Editing a minibinder for an Escherichia coli regulatory protein

The target is an adhesin biosynthesis transcription regulatory family protein from Escherichia coli.

Target sequence: MRNFWKTNKKRYAYPGCMGAEQFDLLIDISAIHSEKVISALKDYYVTGLEPKDACKKNKVSMSYFSVSRNKLMLLNSLVASVARYYSPASV

Starting binder: SSAKIAAYARFIARIIRYVQSLIEELEAEAEEGELSEEEKELLKFLKEVHKSAKKALQRALAAM

Here is the predicted structure of the unmutated complex.
């Protein structure tokens, strides 16, 4: 059964929606390695810049930014599922 | 600190196990029928995360 994608299809990213430590974890386990797109994503997710401004500041195409944002949004939903269901290491 | 790195490594290990279970579920579903385009993209993404998370785990263990 596909519980993960059924429960997470409706999640939306927005500017400033996560803290720096959460963002760093997601990047560390992502396949995203471009410093420019990572900086643009951080400006969006953590600092709260709009996508257009984050892309302009970091010289990243909106297309590449949008693909990377979608990947991080899905990854964040996956990590949240792990944290909620399996409490990290019995903290 | 080493304690923080160990906690991080344990959390990454749980992510790897969860991602692997999702991959297995999707691959089993693919054997029963054809995955949708969204499911194919999800499977590709999960495999990328699995690979990256294993590398992140190796880095964390080496730093301890």
């Amino acid at each position: 059964m596909r519980n993960f994608w059924k429960t997470n299809k409706k999640r939306y990213a927005y500017p400033g929606c996560m803290g720096a430590e959460q963002f760093d974890l997601l990047i560390d386990i992502s396949a995203i390695h471009s410093e420019k797109v990572i900086s643009a994503l951080k400006d969006y997710y953590v600092t709260g810049l709009e996508p257009k401004d984050a892309c302009k500041k970091n010289k990243v195409s909106m297309s590449y930014f949008s693909v990377s944002r979608n990947k991080l949004m899905l990854l964040n939903s996956l990590v949240a599922s792990v944290a909620r269901y399996y409490s990290p290491a019995s903290v | 600190s080493s304690a923080k790195i160990a906690a991080y490594a344990r959390f990454i290990a749980r992510i790897i196990r969860y991602v692997q279970s999702l991959i297995e579920e999707l691959e089993a579903e693919a054997e029963e029928g054809e995955l949708s385009e969204e499911e194919k993209e999800l499977l590709k993404f999960l495999k990328e995360v699995h690979k990256s998370a294993k590398k992140a785990l190796q880095r964390a263990l080496a730093a301890m």

All structures and outcomes here are computed, so every statement about binding is a prediction from a modeled interface and not a measurement.

Q: On the binder's first helix, R14 rests against target Y86, and I15 sits among target I29, V79 and V82. What does R14F/I15A do?

A: The candidate is predicted to bind far worse than the parent sequence, for now the starting binder. It has no reliable modeled position on the target. Alanine probably leaves a gap where isoleucine meets three hydrophobic side chains, though either edit could be responsible.

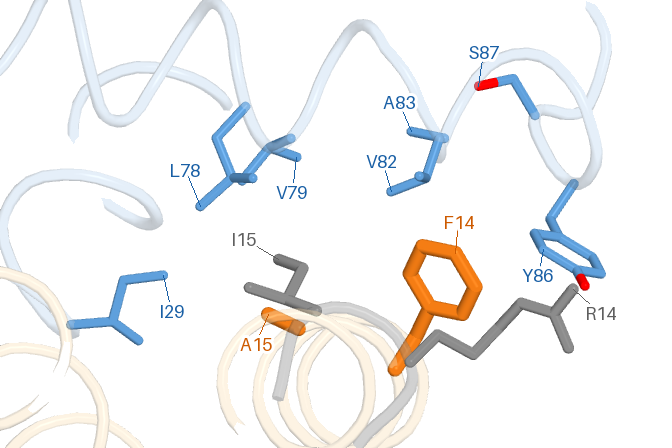
R14F/I15A near target I29, V79, V82 and Y86, with old side chains gray, new ones orange and target residues blue. The close-ups each come from a single predicted structure, whose polar contacts are dashed; the text follows the consensus of the predictions, so the two can differ.

Q: Binder F11, on the first helix, contacts target L25, V79, V82 and A83, while A56, on the second, only grazes target D28 and I29. How does F11V/A56H fare?

A: Predicted binding is far worse, and no dependable complex emerges. Valine may be too short to span the ring's patch, or histidine may crowd a place that suits alanine.

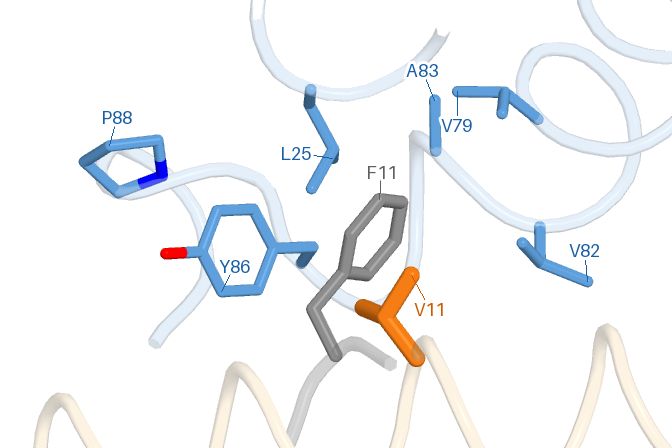
F11V beside target L25, V79, V82 and A83.

Q: Binder I15 lies against target I29, V79 and V82. What follows from I15T alone?

A: This candidate is predicted to bind far worse, with no trustworthy placement. Threonine is branched like isoleucine but is shorter and carries a hydroxyl. Together with the alanine candidate, this suggests that the site needs nonpolar bulk.

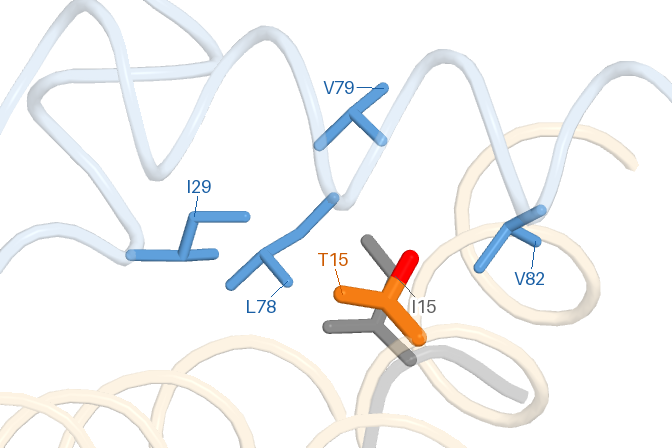
I15T among target I29, L78, V79 and V82.

Q: Consider again binder F11, against target L25, V79, V82 and A83, and A56, at the fringe of target D28 and I29. What about F11L/A56I?

A: The pair is predicted to bind far worse, and its placement is uncertain. Both new residues are hydrophobic, so that property alone seems insufficient. As with F11V/A56H, the cost of losing the ring cannot be separated from that of enlarging position 56.

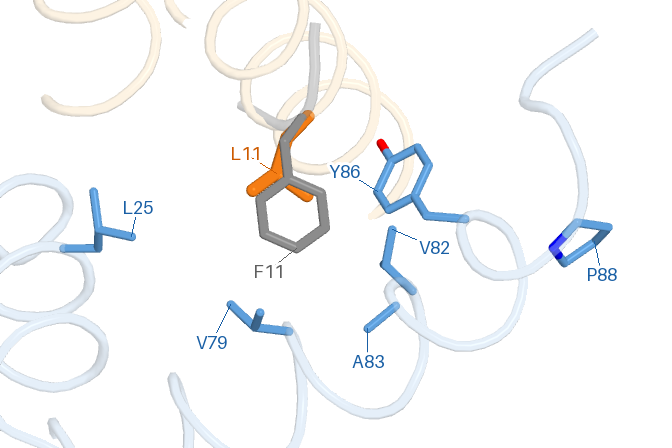
F11L beside target L25, V79, V82 and A83.

Q: On the binder's second helix, L42 leans on target W5. What happens with L42V?

A: Predicted binding is about the same, so the parent sequence stays. Valine still reaches W5, suggesting that a shorter nonpolar side chain suffices. Elsewhere, binder E25 loses its hydrogen bond and packing with target M1, and binder E29 stops resting on target R2, at little apparent cost.

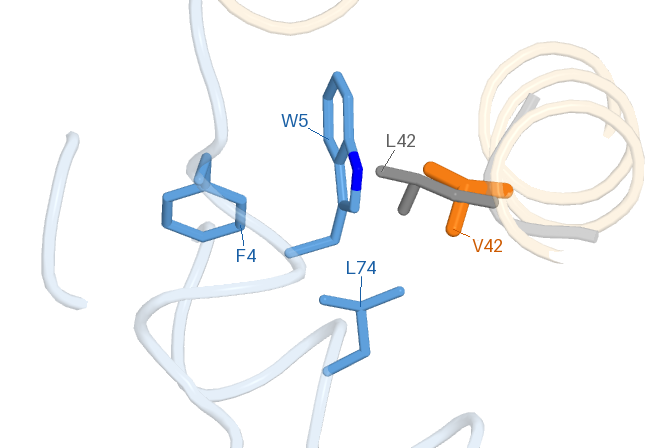
L42V near target F4, W5 and L74.

Q: Binder L26, on the first helix, has no lasting contact with the target. What does L26M bring?

A: The candidate is predicted to bind about as well as the parent sequence and is not kept. The long, flexible methionine reaches target M1, while binder E25 loses its hydrogen bond to the M1 backbone. The two changes may cancel, or this loop may simply contribute little.

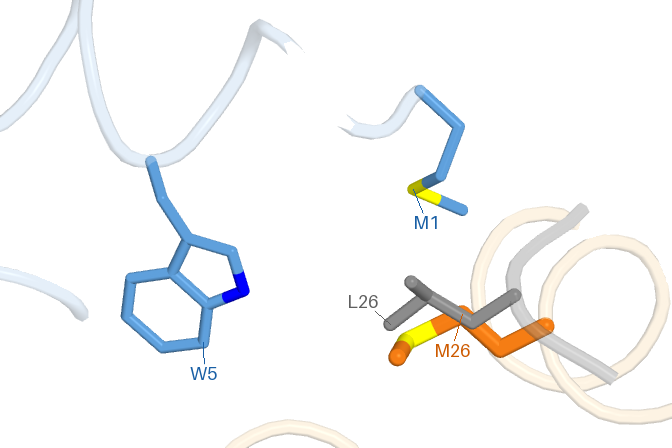
L26M near target M1 and W5.

Q: Binder L22, on the first helix, nestles against target F4. How does L22F compare?

A: It is predicted to bind worse. The new ring touches both F4 and M1 of the target, and binder E25 again loses its hydrogen bond to M1. Since that bond also disappears in neutral candidates, an awkward fit of the larger side chain seems the likelier cause.

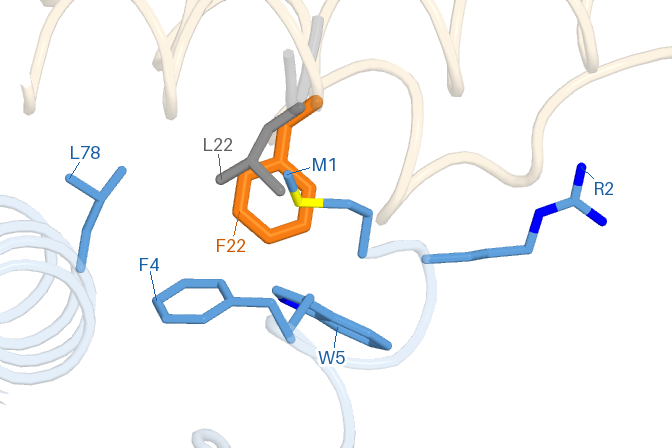
L22F near target M1, F4, W5 and L78.

Q: Binder R14 lies along target Y86, and binder E48, on the second helix, touches target A31 and forms a salt bridge with target K71. What is the effect of R14K/E48F?

A: Far worse binding is predicted, with no credible arrangement of the two chains. Lysine keeps the charge but lacks arginine's flat end group, which can stack on aromatic rings. Phenylalanine puts a bulky, uncharged ring where an acid meets K71. Either could matter.

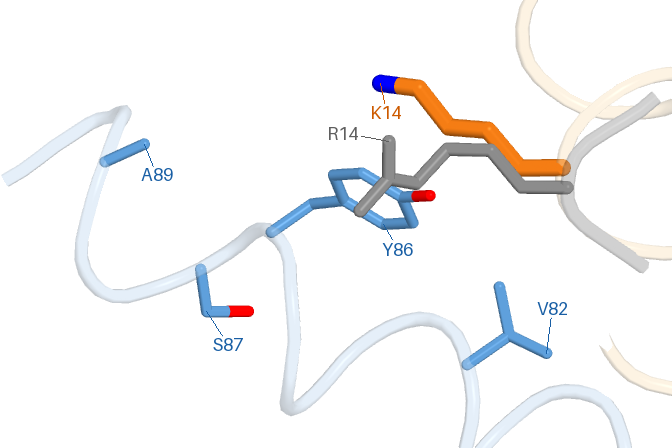
R14K near target V82, Y86 and S87.

Q: Binder F11 covers target L25, V79, V82 and A83. What does the added hydroxyl of F11Y do?

A: The candidate is predicted to bind worse. Tyrosine keeps L25, V79 and A83 and makes a hydrogen bond to the V79 backbone, but it loses V82. The bond from binder E25 to target M1 also goes. Accommodating a polar group in this nonpolar patch probably costs more than the new bond returns.

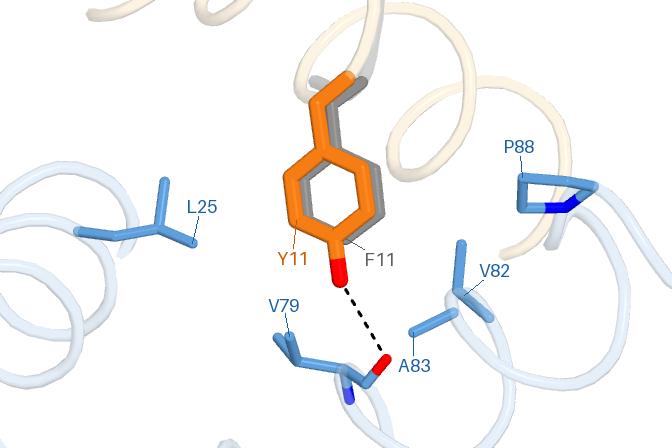
F11Y beside target L25, V79, V82 and A83.

Q: On the binder's first helix, I12 brushes target L25 and I29, and Y18 lies across target L78, S81 and V82. Where does I12Q/Y18F lead?

A: It is predicted to bind far worse, and the binder has no convincing place on the target. Glutamine brings polarity to the edge of a hydrophobic patch, and phenylalanine removes a hydroxyl. The parent sequence shows no hydrogen bond from Y18 to the target, so the contacts do not settle the cause.

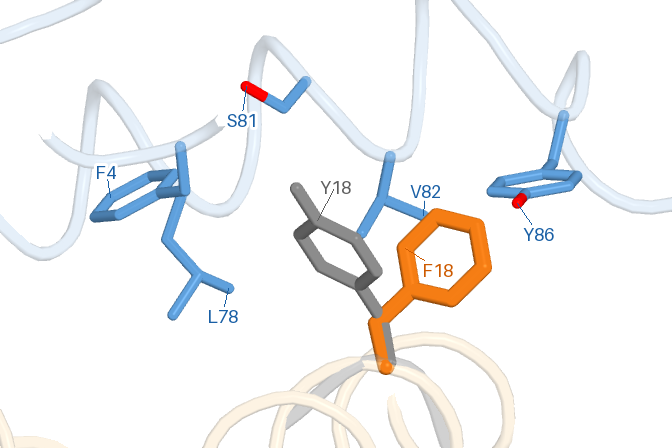
Y18F, laid onto the earlier design's pose, near target L78, S81 and V82.

Q: Binder Y8, on the first helix, touches target L25 and hydrogen bonds to target D28. Binder E25 touches target M1 and hydrogen bonds to its backbone. What comes of Y8R/E25D?

A: This candidate is predicted to bind better and becomes the parent sequence. R8 keeps the L25 contact and forms a salt bridge with D28, while binder D25 hardly reaches M1. Binder I12 now settles against target L25, and binder E29 no longer rests on target R2. Arginine plausibly suits this spot by offering a nonpolar stem to the leucine and a positive tip to the aspartate, although its contribution is not isolated.

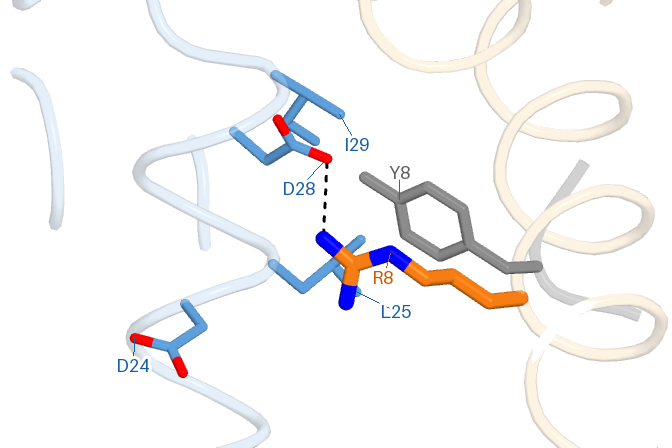
Y8R near target D24, L25, D28 and I29.

Q: In the new parent sequence, binder E32, on the first helix, makes no persistent target contact, and binder E48 now only skims target A31. How does E32R/E48D fare?

A: The pair is predicted to bind better, and both edits are carried forward. D48 sits more firmly against A31, while R32 stays clear of the target. The shorter acid may fit more neatly, or the charge reversal may act indirectly, but the contacts explain little of the gain.

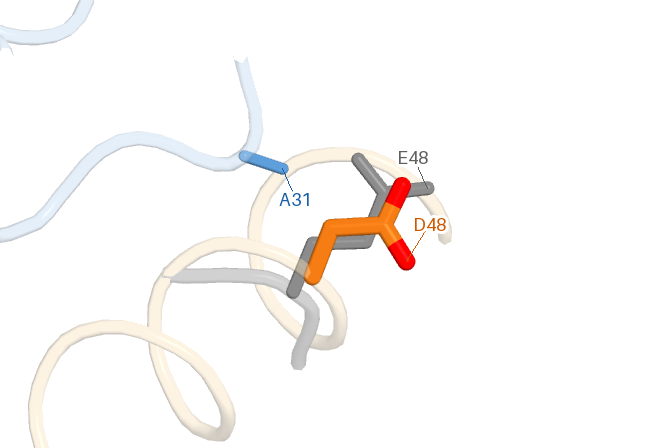
E48D beside target A31.

Q: Binder L42 still rests on target W5. What does L42V do in this parent sequence?

A: This time the candidate is predicted to bind better, and it is kept. V42 holds on to W5, and binder F45 and L46 both gain contact with target F4. The smaller side chain may let the second helix sit closer to that ring. The same edit is neutral in the starting binder, so its value appears to depend on the rest of the sequence.

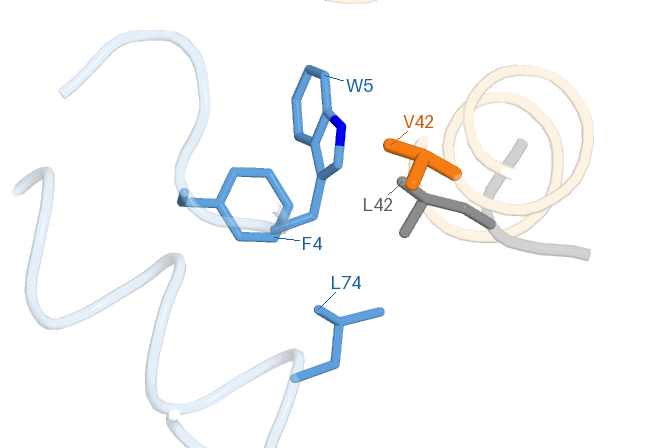
L42V beside target F4, W5 and L74.

Q: Binder K4, near the beginning of the first helix, now forms a salt bridge with target E21. What changes with K4R?

A: Predicted binding is essentially unchanged, and the parent sequence keeps its lysine. Arginine makes the same salt bridge, so either positive side chain seems adequate. Binder D48 also regains its come-and-go contact with target A31, without evident benefit.

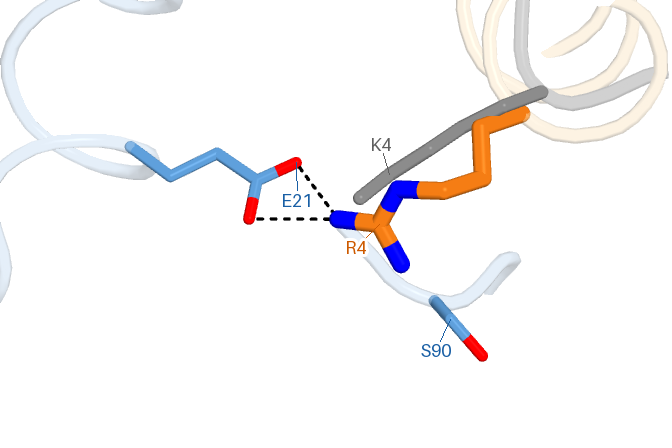
R4 replacing K4 in the K4R edit, near target E21 and S90.

Q: Binder R14 continues to lie against target Y86. What is the result of R14P?

A: The candidate is predicted to bind worse. Proline still touches Y86, but binder F11 loses target V82 and A83. Proline cannot donate the backbone hydrogen bond that a helix needs, so it may distort the first helix and displace the ring one turn away.

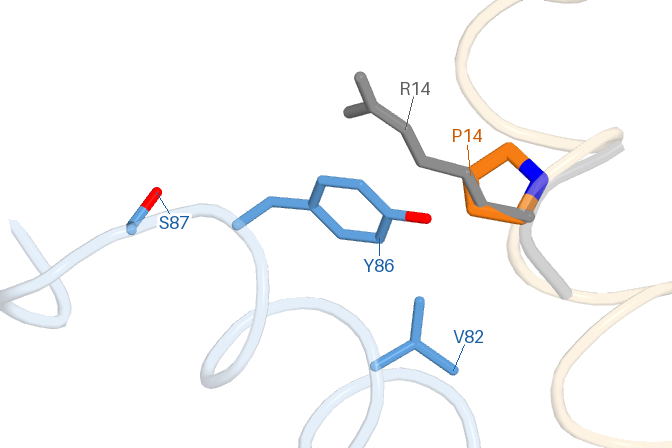
R14P near target V82, Y86 and S87.

Q: Binder D25, on the first helix, by now has no regular contact with the target. How does D25Y turn out?

A: It is predicted to bind worse. The tyrosine and binder L22 both reach target M1, and binder E39 meets target W5, but binder F45 loses target F4. Contacts around the target's N-terminal end may be a poor trade for that aromatic pairing.

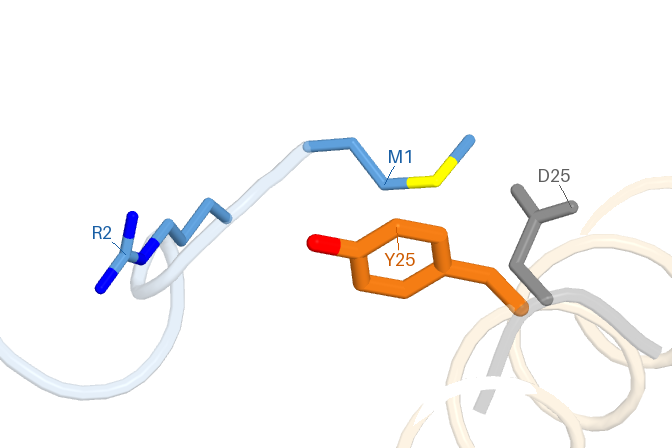
D25Y near target M1 and R2.

The best design overall carries Y8R/E25D/E32R/L42V/E48D and is predicted to bind far better than the starting binder, with a confidently modeled interface.

Final binder: SSAKIAARARFIARIIRYVQSLIEDLEAEAERGELSEEEKEVLKFLKDVHKSAKKALQRALAAM

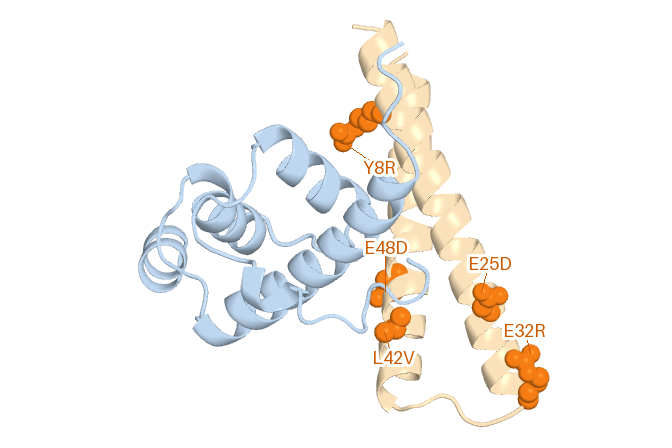
The whole final complex, with the target pale blue, the binder pale orange and side chains that differ from the start as orange spheres.

The predictions favor a closely fitted hydrophobic center. On the binder's first helix, that means phenylalanine at 11 against target L25, V79, V82 and A83, and isoleucine at 15 against target I29 and V82. Binder I12 adds to the cover of target L25, binder Y18 and V19 meet target L78, and binder R14 lies on target Y86. At the other end of the interface, binder L22, F45 and L46 gather around target F4, with a compact valine at 42 against target W5. Binder F45 and V49 also cover target L75, and the small A53 and A56 sit by target I29 and D28.

Around this center, the favored design sets positive charges against the target's acids: lysine or arginine at 4 for E21, and arginines at 8 and 59 for D28. Binder S52 adds a hydrogen bond to the backbone of target S30.

The predictions argue against a smaller, polar side chain at 15, a hydroxyl on the ring at 11, proline at 14, and aromatic bulk at 22 or 25. Shrinking 11 while enlarging 56 is also disfavored. Extra contact with target M1 brings no predicted gain in any candidate that makes it.